# Nanobody variants against a sigma 54 DNA-binding domain

Target, a bacterial RNA polymerase sigma factor 54 DNA-binding domain-containing protein: MVNKDGDEISTIEIKKTLKLIIESEDKAKPLSDIELSENLSNKGYKVARRTVSKYREQLDIPVARLRKELQ

Starting nanobody (VHH): EVQLVESGGRLVRTGGSLRLSCAASGRIDSTDYLGWFRQAPGKEREVVAAIKWGGRTGWHADFVKGRFTISRDNAKNTVYLQMNSLKPEDTAVYYCAADKSKTDDDGDVYWGQGTQVTVSS

Predicted structure:
């Protein structure tokens, strides 16, 4: 699915999917980068935690601790 | 090491506006986040907004629904929180934070002493 060249179309699709997962997350329990990686894998995108962190930062989305909202 | 000093908190009426400032001293890298948290009596501290020091747009909690806007002035090493359409439930101590952590693990987070915002009905 993903090659070392970082297939431009695949990267765009992965970033879009990552953003959608975060937009729909339970804000009381925001997803960590590991959990985001697992969510992406369940959707067929095998993306390591470190790559998730990189993509999340490129989208200017903060770590889970800064996305947590009270109920 | 970063030191943060908040200012601008006061008593305002429902529907009013207020701008908070947070002056930072020390090194803030372009990948660091500065943000605003709030804590009402008996509640846990919660994020209000955060902005990447090198980024353009802020991340805002859903409960502020476009009423609050975080911004920064890198030349003054300062972040702001513009608060509009204030409601009594916005009453809290507002804290500035600098998060130098790059992961979800506990990390390098610095806090100010807080500034009280009180919204009367």
């Amino acid at each position: 699915m993903v090659n070392k060249d970082g297939d431009e179309i695949s990267t765009i699709e992965i970033k879009k999917t990552l953003k959608l997962i975060i937009e729909s997350e339970d804000k009381a329990k925001p997803l960590s980068d590991i959990e985001l990686s697992e969510n992406l894998s369940n959707k067929g995108y095998k993306v390591a935690r470190r790559t998730v962190s990189k993509y999340r930062e490129q989208l200017d989305i903060p770590v889970a601790r800064l996305r947590k909202e009270l109920q | 090491e970063v030191q943060l000093v908040e200012s601008g908190g006061r008593l305002v009426r429902t529907g009013g506006s207020l701008r908070l400032s947070c002056a930072a001293s020390g090194r803030i890298d372009s990948t660091d986040y500065l943000g605003w948290f709030r804590q009402a009596p008996g509640k846990e501290r919660e994020v209000v907004a955060a902005i990447k020091w090198g980024g353009r747009t802020g991340w805002h909690a859903d409960f502020v629904k476009g009423r609050f806007t975080i911004s920064r002035d890198n030349a003054k090493n300062t972040v702001y929180l513009q608060m509009n359409s204030l409601k009594p439930e916005d009453t809290a101590v507002y804290y500035c934070a600098a998060d130098k952590s790059k992961t979800d693990d506990d990390g390098d987070v610095y806090w100010g002493q807080g500034t009280q915002v009180t919204v009367s009905s």

The site centres on the target stretch from Glu57 to Leu70, where acidic Glu57 and Asp60 precede nonpolar Ile61, Pro62 and Leu66 and basic Arg65. The binder meets it with all three CDR loops and part of its framework. Numbering is sequential along each chain, with no antibody scheme applied.

All structures and outcomes are computed, and none is confirmed by experiment. Each candidate is made from, and compared with, the incumbent, the best design so far.

## Candidate 1

CDR3 takes two mutations, Asp99 to Glu and Lys102 to Leu. Asp99 forms a salt bridge with target Arg65 and rests against Leu66, while Lys102 grazes target Val63.

Predicted affinity following the pair turns out lower, and the start remains the incumbent. The binder cannot be placed with confidence, so contacts offer no explanation and neither mutation can be singled out.

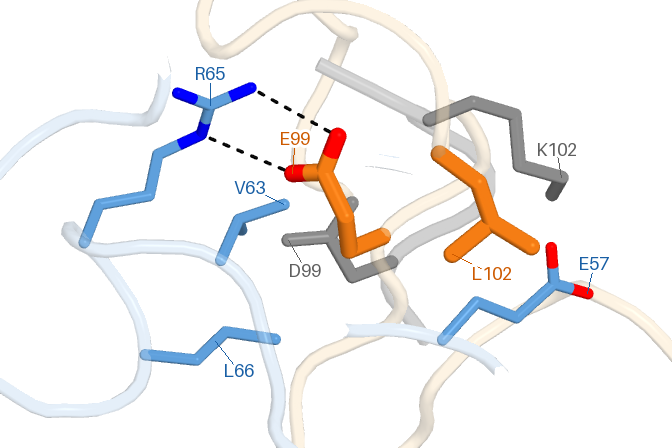
Asp99 to Glu and Lys102 to Leu, with old side chains gray, new ones orange, and target Glu57, Val63, Arg65 and Leu66 blue. The close-ups each come from a single predicted structure, whose polar contacts are dashed; the discussion ignores those that don't recur across predictions.

## Candidate 2

Leu34 to Ile changes a CDR1 residue with no stable target contact.

Here's what the mutation does to this binder: it keeps predicted affinity about the same, and is not retained. Isoleucine also makes no lasting contact, which probably explains the tolerance.

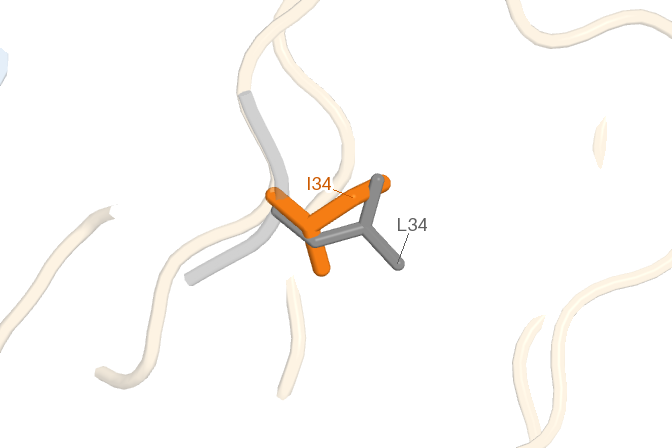
Leu34 to Ile, with no target residue near enough to draw.

## Candidate 3

Asp105 to Ala trims a CDR3 residue whose backbone hydrogen-bonds to target Arg65.

With this mutation, affinity is expected to stay roughly put, and the incumbent stands. Alanine keeps the bond, which needs no particular side chain. Binder Lys52 loses its links to target Asp60 and the Glu57 backbone at no evident cost.

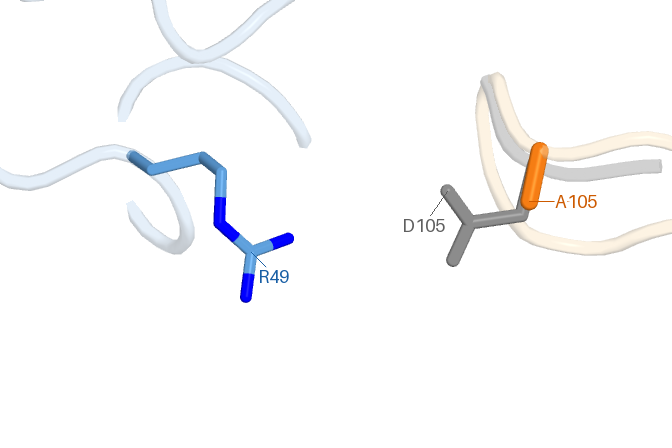
Asp105 to Ala beside target Arg49.

## Candidate 4

Arg56 to Thr replaces a binder CDR2 residue that only brushes target Asp60.

What is modeled here is the removal of a positive charge, and it appears to leave binding essentially unaffected. Threonine is just as marginal a contact, suggesting that the charge contributes little. Binder Trp59 gains packing against target Ile22, but the incumbent is unchanged.

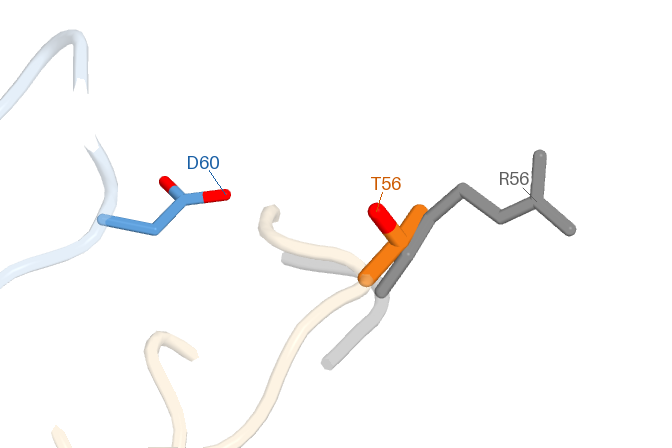
Binder Arg56 to Thr beside target Asp60.

## Candidate 5

Lys52 to Asp and Gly55 to Ala both fall in CDR2. Lys52 forms salt bridges with target Glu57 and Asp60 and hydrogen-bonds to the Glu57 backbone. Gly55 lightly touches target Asp60.

Computed affinity following these mutations comes out lower, and both are dropped. No reliable pose emerges. Aspartate would plausibly be repelled by the two target carboxylates, although the alanine may also contribute.

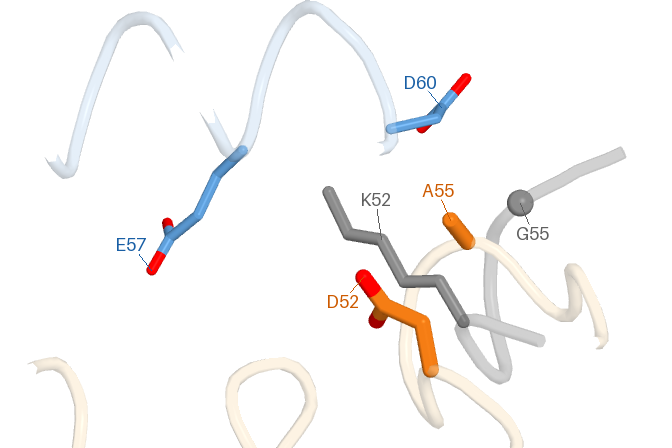
Lys52 to Asp and Gly55 to Ala with target Glu57 and Asp60.

## Candidate 6

Lys52 to Arg comes with Val109 to Leu. Lys52 pairs with target Glu57 and Asp60, and Val109, in CDR3, skims target Arg65.

Here's what the pair does: it raises predicted affinity, and this candidate becomes the incumbent. Arg52 bridges to target Glu57, while Leu109 has no stable contact. Binder Thr57 gains backbone and side-chain hydrogen bonds to target Asp60, and binder Asp104 trades its bond to the target Ala64 backbone for packing on Val63. A better-seated CDR2 may be the reason, but the two mutations are not separated.

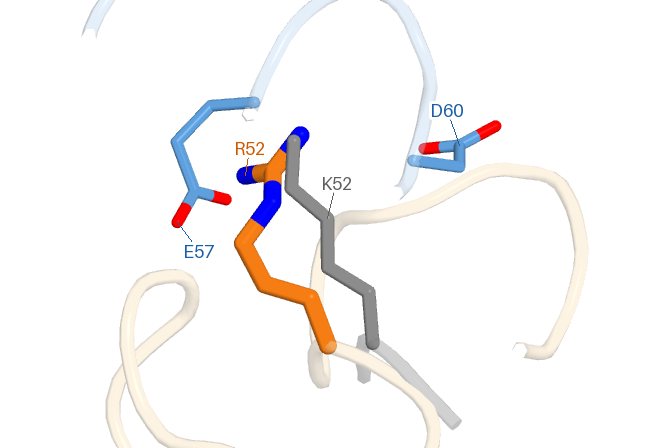
Lys52 to Arg with target Glu57 and Asp60.

## Candidate 7

Tyr33 to Leu is combined with Asp99 to Glu. Tyr33, in CDR1, hydrogen-bonds to target Glu57 and lies against Glu57, Pro62 and Leu66. Asp99 engages target Arg65 and Leu66.

With both in place, affinity is predicted to decrease sharply, and the incumbent stands. The binding pose is uncertain. Losing the ring could remove important packing, and the longer glutamate could fit poorly; their shares are unknown.

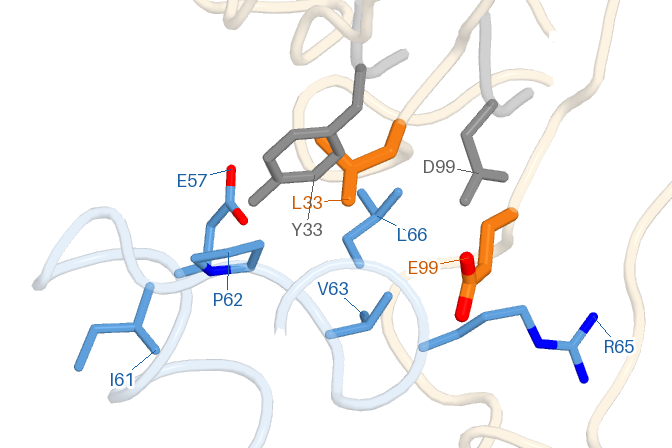
Tyr33 to Leu and Asp99 to Glu with target Glu57, Pro62, Arg65 and Leu66.

## Candidate 8

Asp99 to Leu replaces the carboxylate that pairs with target Arg65 beside Leu66.

The model here has a nonpolar side chain of similar shape, and binding appears largely unaffected, so Asp99 stays. Leu99 still touches target Leu66. The salt bridge goes, as do hydrogen bonds from binder Ser101 and Thr103 to target Arg65 and from the binder Thr57 backbone to target Asp60. New contacts may compensate: binder Tyr33 bonds to target Arg56, and binder Arg52 leans on target Glu57.

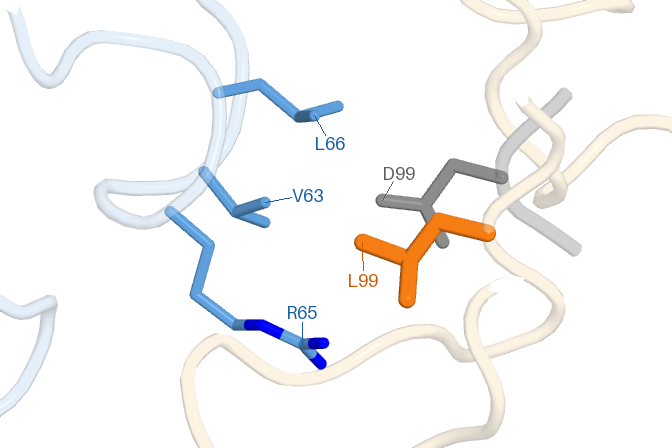
Asp99 to Leu with target Val63, Arg65 and Leu66.

## Candidate 9

Tyr33 to Trp enlarges the CDR1 aromatic residue that bonds to target Glu57 and covers Pro62 and Leu66.

Predicted affinity following this mutation turns out higher, and Trp33 is carried forward. It gives up the hydrogen bond and lies across target Asp60, Ile61, Pro62 and Leu66. Broader coverage of this mostly nonpolar patch seems worth more than the polar contact.

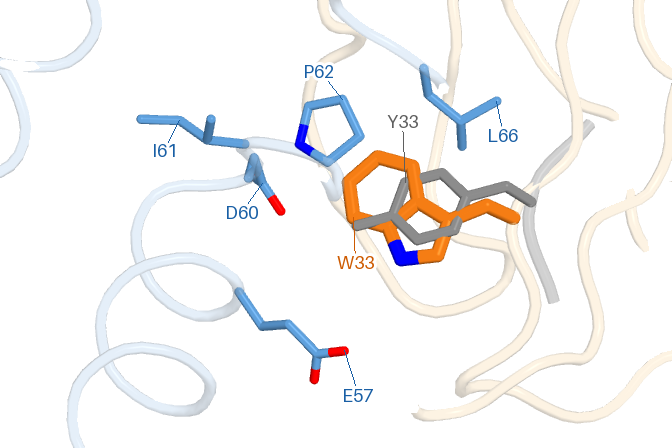
Tyr33 to Trp with target Glu57, Asp60, Ile61, Pro62 and Leu66.

## Candidate 10

Gly107 to Val adds a side chain at a CDR3 position with no lasting target contact.

Here's what that does in the model: it keeps affinity about level, so the incumbent stands. Valine just reaches target Arg65, and the backbone of binder Asp106 gains a hydrogen bond to the same arginine. These additions are apparently too small to register.

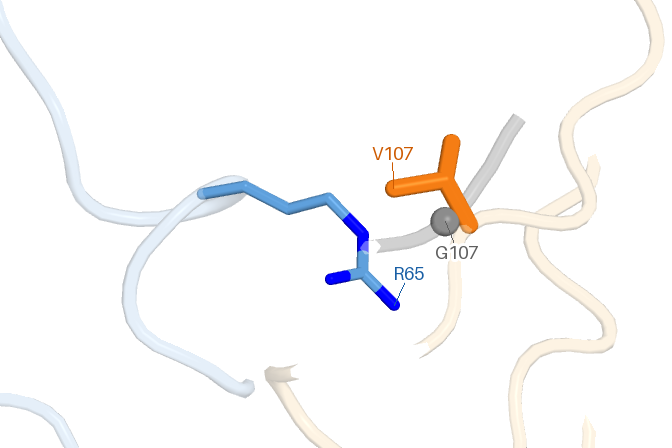
Gly107 to Val beside target Arg65.

## Candidate 11

Ser101 to Gly accompanies Gly107 to Val in CDR3. Ser101 grazes target Arg65, and Gly107 has no stable contact.

With the two together, affinity is expected to increase, and both enter the incumbent. Gly101 remains a marginal contact, but Val107 now packs against target Arg65, and the binder Asp106 backbone again bonds to it. Binder Asp104 loses packing on target Asp33. Since valine alone is neutral, the glycine matters, by itself or in combination, perhaps by letting the loop close around the arginine.

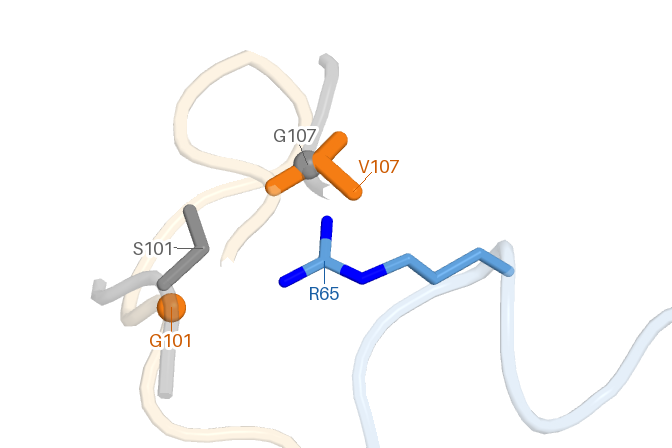
Ser101 to Gly and Gly107 to Val with target Arg65.

## Candidate 12

The mutations are Arg52 to Lys and Val107 to Gly. In the incumbent, Arg52 pairs with target Asp60 and Val107 rests on target Arg65.

What is modeled is a double reversion, and it appears to impair binding, so neither change is kept. Lys52 pairs with target Glu57 instead, and Gly107 scarcely reaches target Arg65. Backbone bonds from binder Arg56 to target Asp60 and from binder Asp106 to target Arg65 disappear, though binder Phe63 gains contact with target Glu69. Loosening of either loop could be responsible.

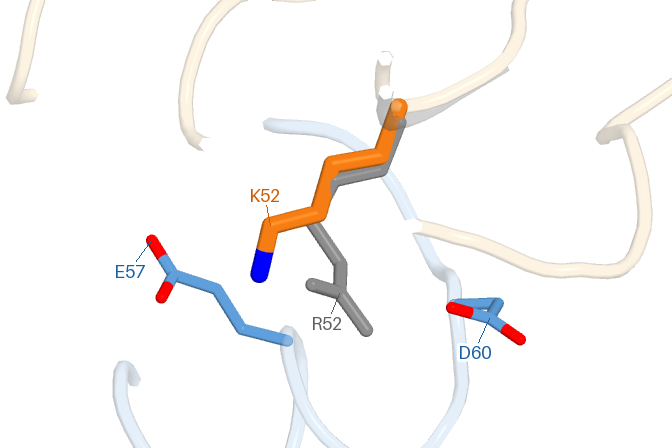
Arg52 to Lys with target Glu57 and Asp60.

## Candidate 13

Arg52 to Asn puts a short, neutral side chain in place of the salt-bridge partner of target Asp60.

Computed affinity turns out about unchanged, and Arg52 stays. Asparagine hydrogen-bonds to target Glu57, suggesting that a neutral donor can serve this acidic patch about as well as a positive charge.

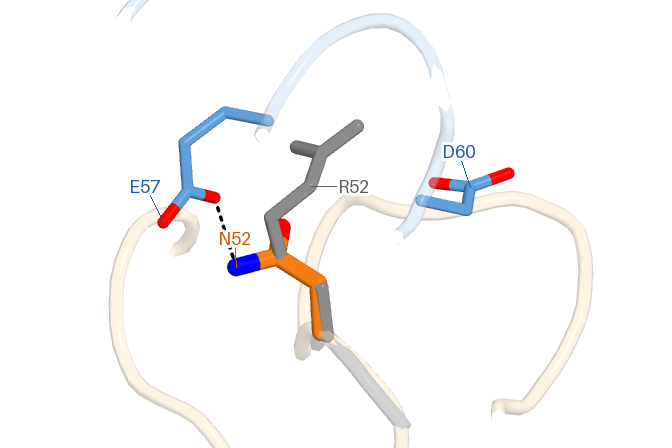
Arg52 to Asn with target Glu57 and Asp60.

## Candidate 14

Trp33 to Lys and Gly55 to Lys add positive charges near target Asp60. Trp33 covers that residue along with target Ile61, Pro62 and Leu66, whereas Gly55 only brushes it.

Here's what the lysines do: they greatly lower predicted affinity, and are discarded. No dependable pose is found. Loss of the aromatic surface is a likely cause, although replacing Gly55 could also strain CDR2.

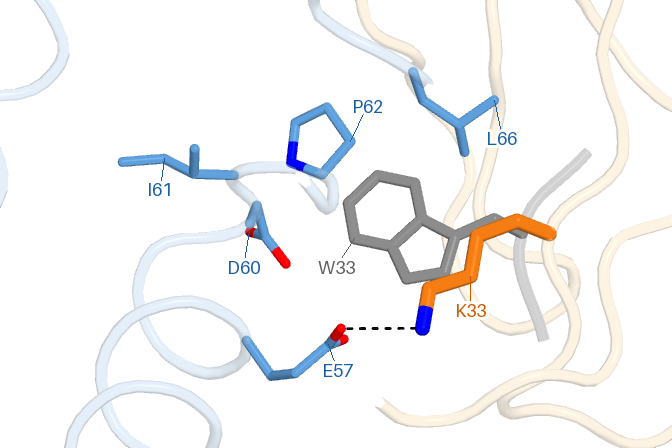
Trp33 to Lys with target Glu57, Asp60, Ile61, Pro62 and Leu66.

## Candidate 15

Thr103 to Ala shrinks a CDR3 residue that bonds to target Arg65 through its backbone.

With alanine here, affinity is predicted to hold roughly steady, and the incumbent stands. The backbone bond persists, so the threonine hydroxyl seems dispensable.

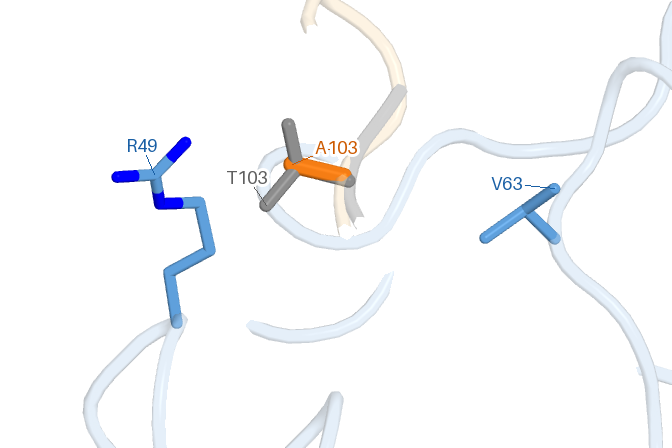
Thr103 to Ala with target Arg49 and Val63.

## Candidate 16

Asp99 to Tyr changes the residue that pairs with target Arg65 and touches Leu66.

A large aromatic ring is modeled in this case, and it appears to impair binding, so Asp99 remains. Tyrosine lies against target Val63 and Leu66, but the salt bridge is lost, along with the backbone bonds from binder Thr103, Asp104 and Asp106 to target Arg65. Because leucine is tolerated in an earlier incumbent, bulk displacing the loop is a likelier cause than lost charge alone.

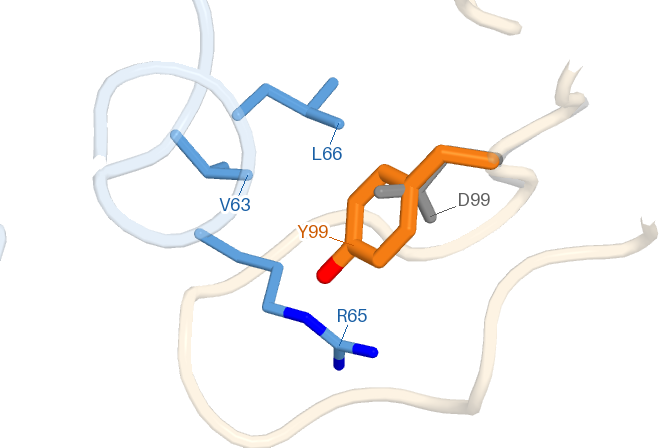
Asp99 to Tyr with target Val63, Arg65 and Leu66.

## Candidate 17

Thr31 to Ser removes a methyl group from a CDR1 residue in faint contact with target Glu57.

Predicted affinity following the mutation is much the same, and it is not adopted. Serine's contact is equally faint, consistent with a peripheral position.

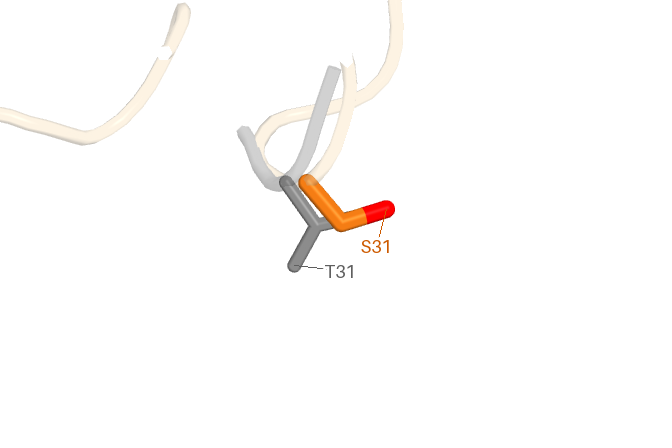
Thr31 to Ser, with no target residue close enough to show.

## Candidate 18

Asp104 to Gln removes a CDR3 negative charge that sits near the like-charged target Asp33. Asp104 also touches target Ser32, hydrogen-bonds to the backbones of target Asp33 and Ala64, and bonds through its own backbone to target Arg65.

With glutamine here, affinity is expected to decrease, and Asp104 stays. The like-charge pairing is gone, but so is the bond to target Ala64, while the other contacts remain. The short carboxylate's fit to the target backbone probably outweighs any repulsion.

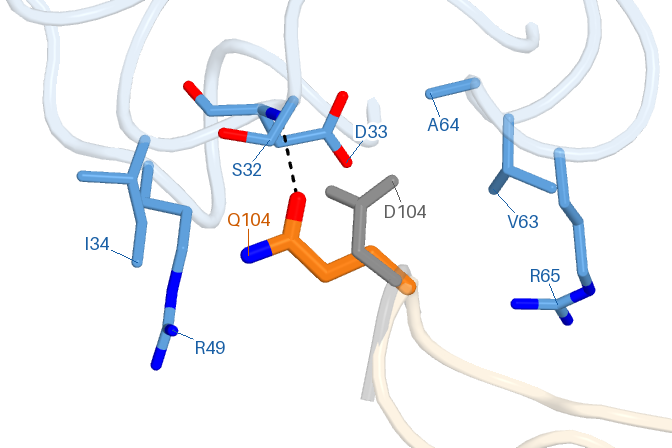
Asp104 to Gln with target Ser32, Asp33, Arg49, Ala64 and Arg65.

## Candidate 19

Gly101 to Ala is paired with Thr103 to Asn. Gly101 skims target Arg65, and the Thr103 backbone bonds to it.

As modeled, the pair appears to impair binding, and the incumbent stands. Both positions keep their contacts and binder Asp104 gains packing on target Asp33 and Val63, but binder Val107 no longer rests on target Arg65. This fits a loop-shaping role for Gly101, though an effect of the asparagine cannot be excluded.

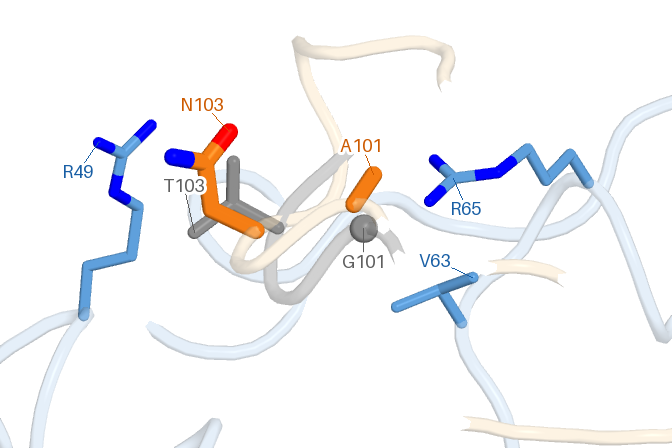
Thr103 to Asn and Gly101 to Ala with target Arg49, Val63 and Arg65.

## The best design

Candidate 11 ranks highest overall: EVQLVESGGRLVRTGGSLRLSCAASGRIDSTDWLGWFRQAPGKEREVVAAIRWGGRTGWHADFVKGRFTISRDNAKNTVYLQMNSLKPEDTAVYYCAADKGKTDDDVDLYWGQGTQVTVSS

It carries Tyr33 to Trp, Lys52 to Arg, Ser101 to Gly, Gly107 to Val and Val109 to Leu. Its predicted binding is far better than that of the start, and its interface is modeled with confidence.

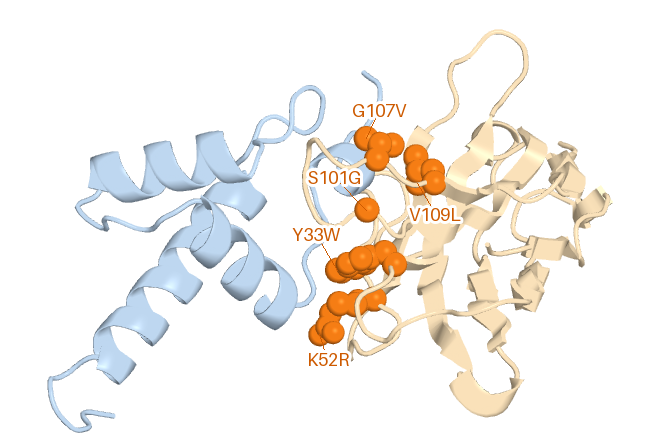
The final complex, with the target pale blue, the binder pale orange, and side chains that differ from the start as orange spheres.

## What this target wants from a binder

The predictions favor a broad aromatic side chain at binder position 33, tryptophan over tyrosine, to cover target Ile61, Pro62 and Leu66. Binder Phe37, Val47, Ala50 and Trp59 add to this packing, though none is varied here. At binder position 52, facing target Glu57 and Asp60, they favor a hydrogen-bond donor, with arginine and asparagine about equal.

In CDR3, they favor a loop whose backbone holds target Arg65, with Gly101 and Val107 present together and Asp104 bonding to the target backbone. Binder position 99 appears to suit a modest side chain, aspartate or leucine. Binder positions 31, 34, 56, 103 and 105 each tolerate the single mutation tried.

The predictions disfavor tyrosine at binder position 99 and glutamine at 104. With less certainty, because the mutations come in pairs, they also argue against a nonaromatic residue at 33, an acid at 52, glutamate at 99, and replacing the glycines at 55 and 101.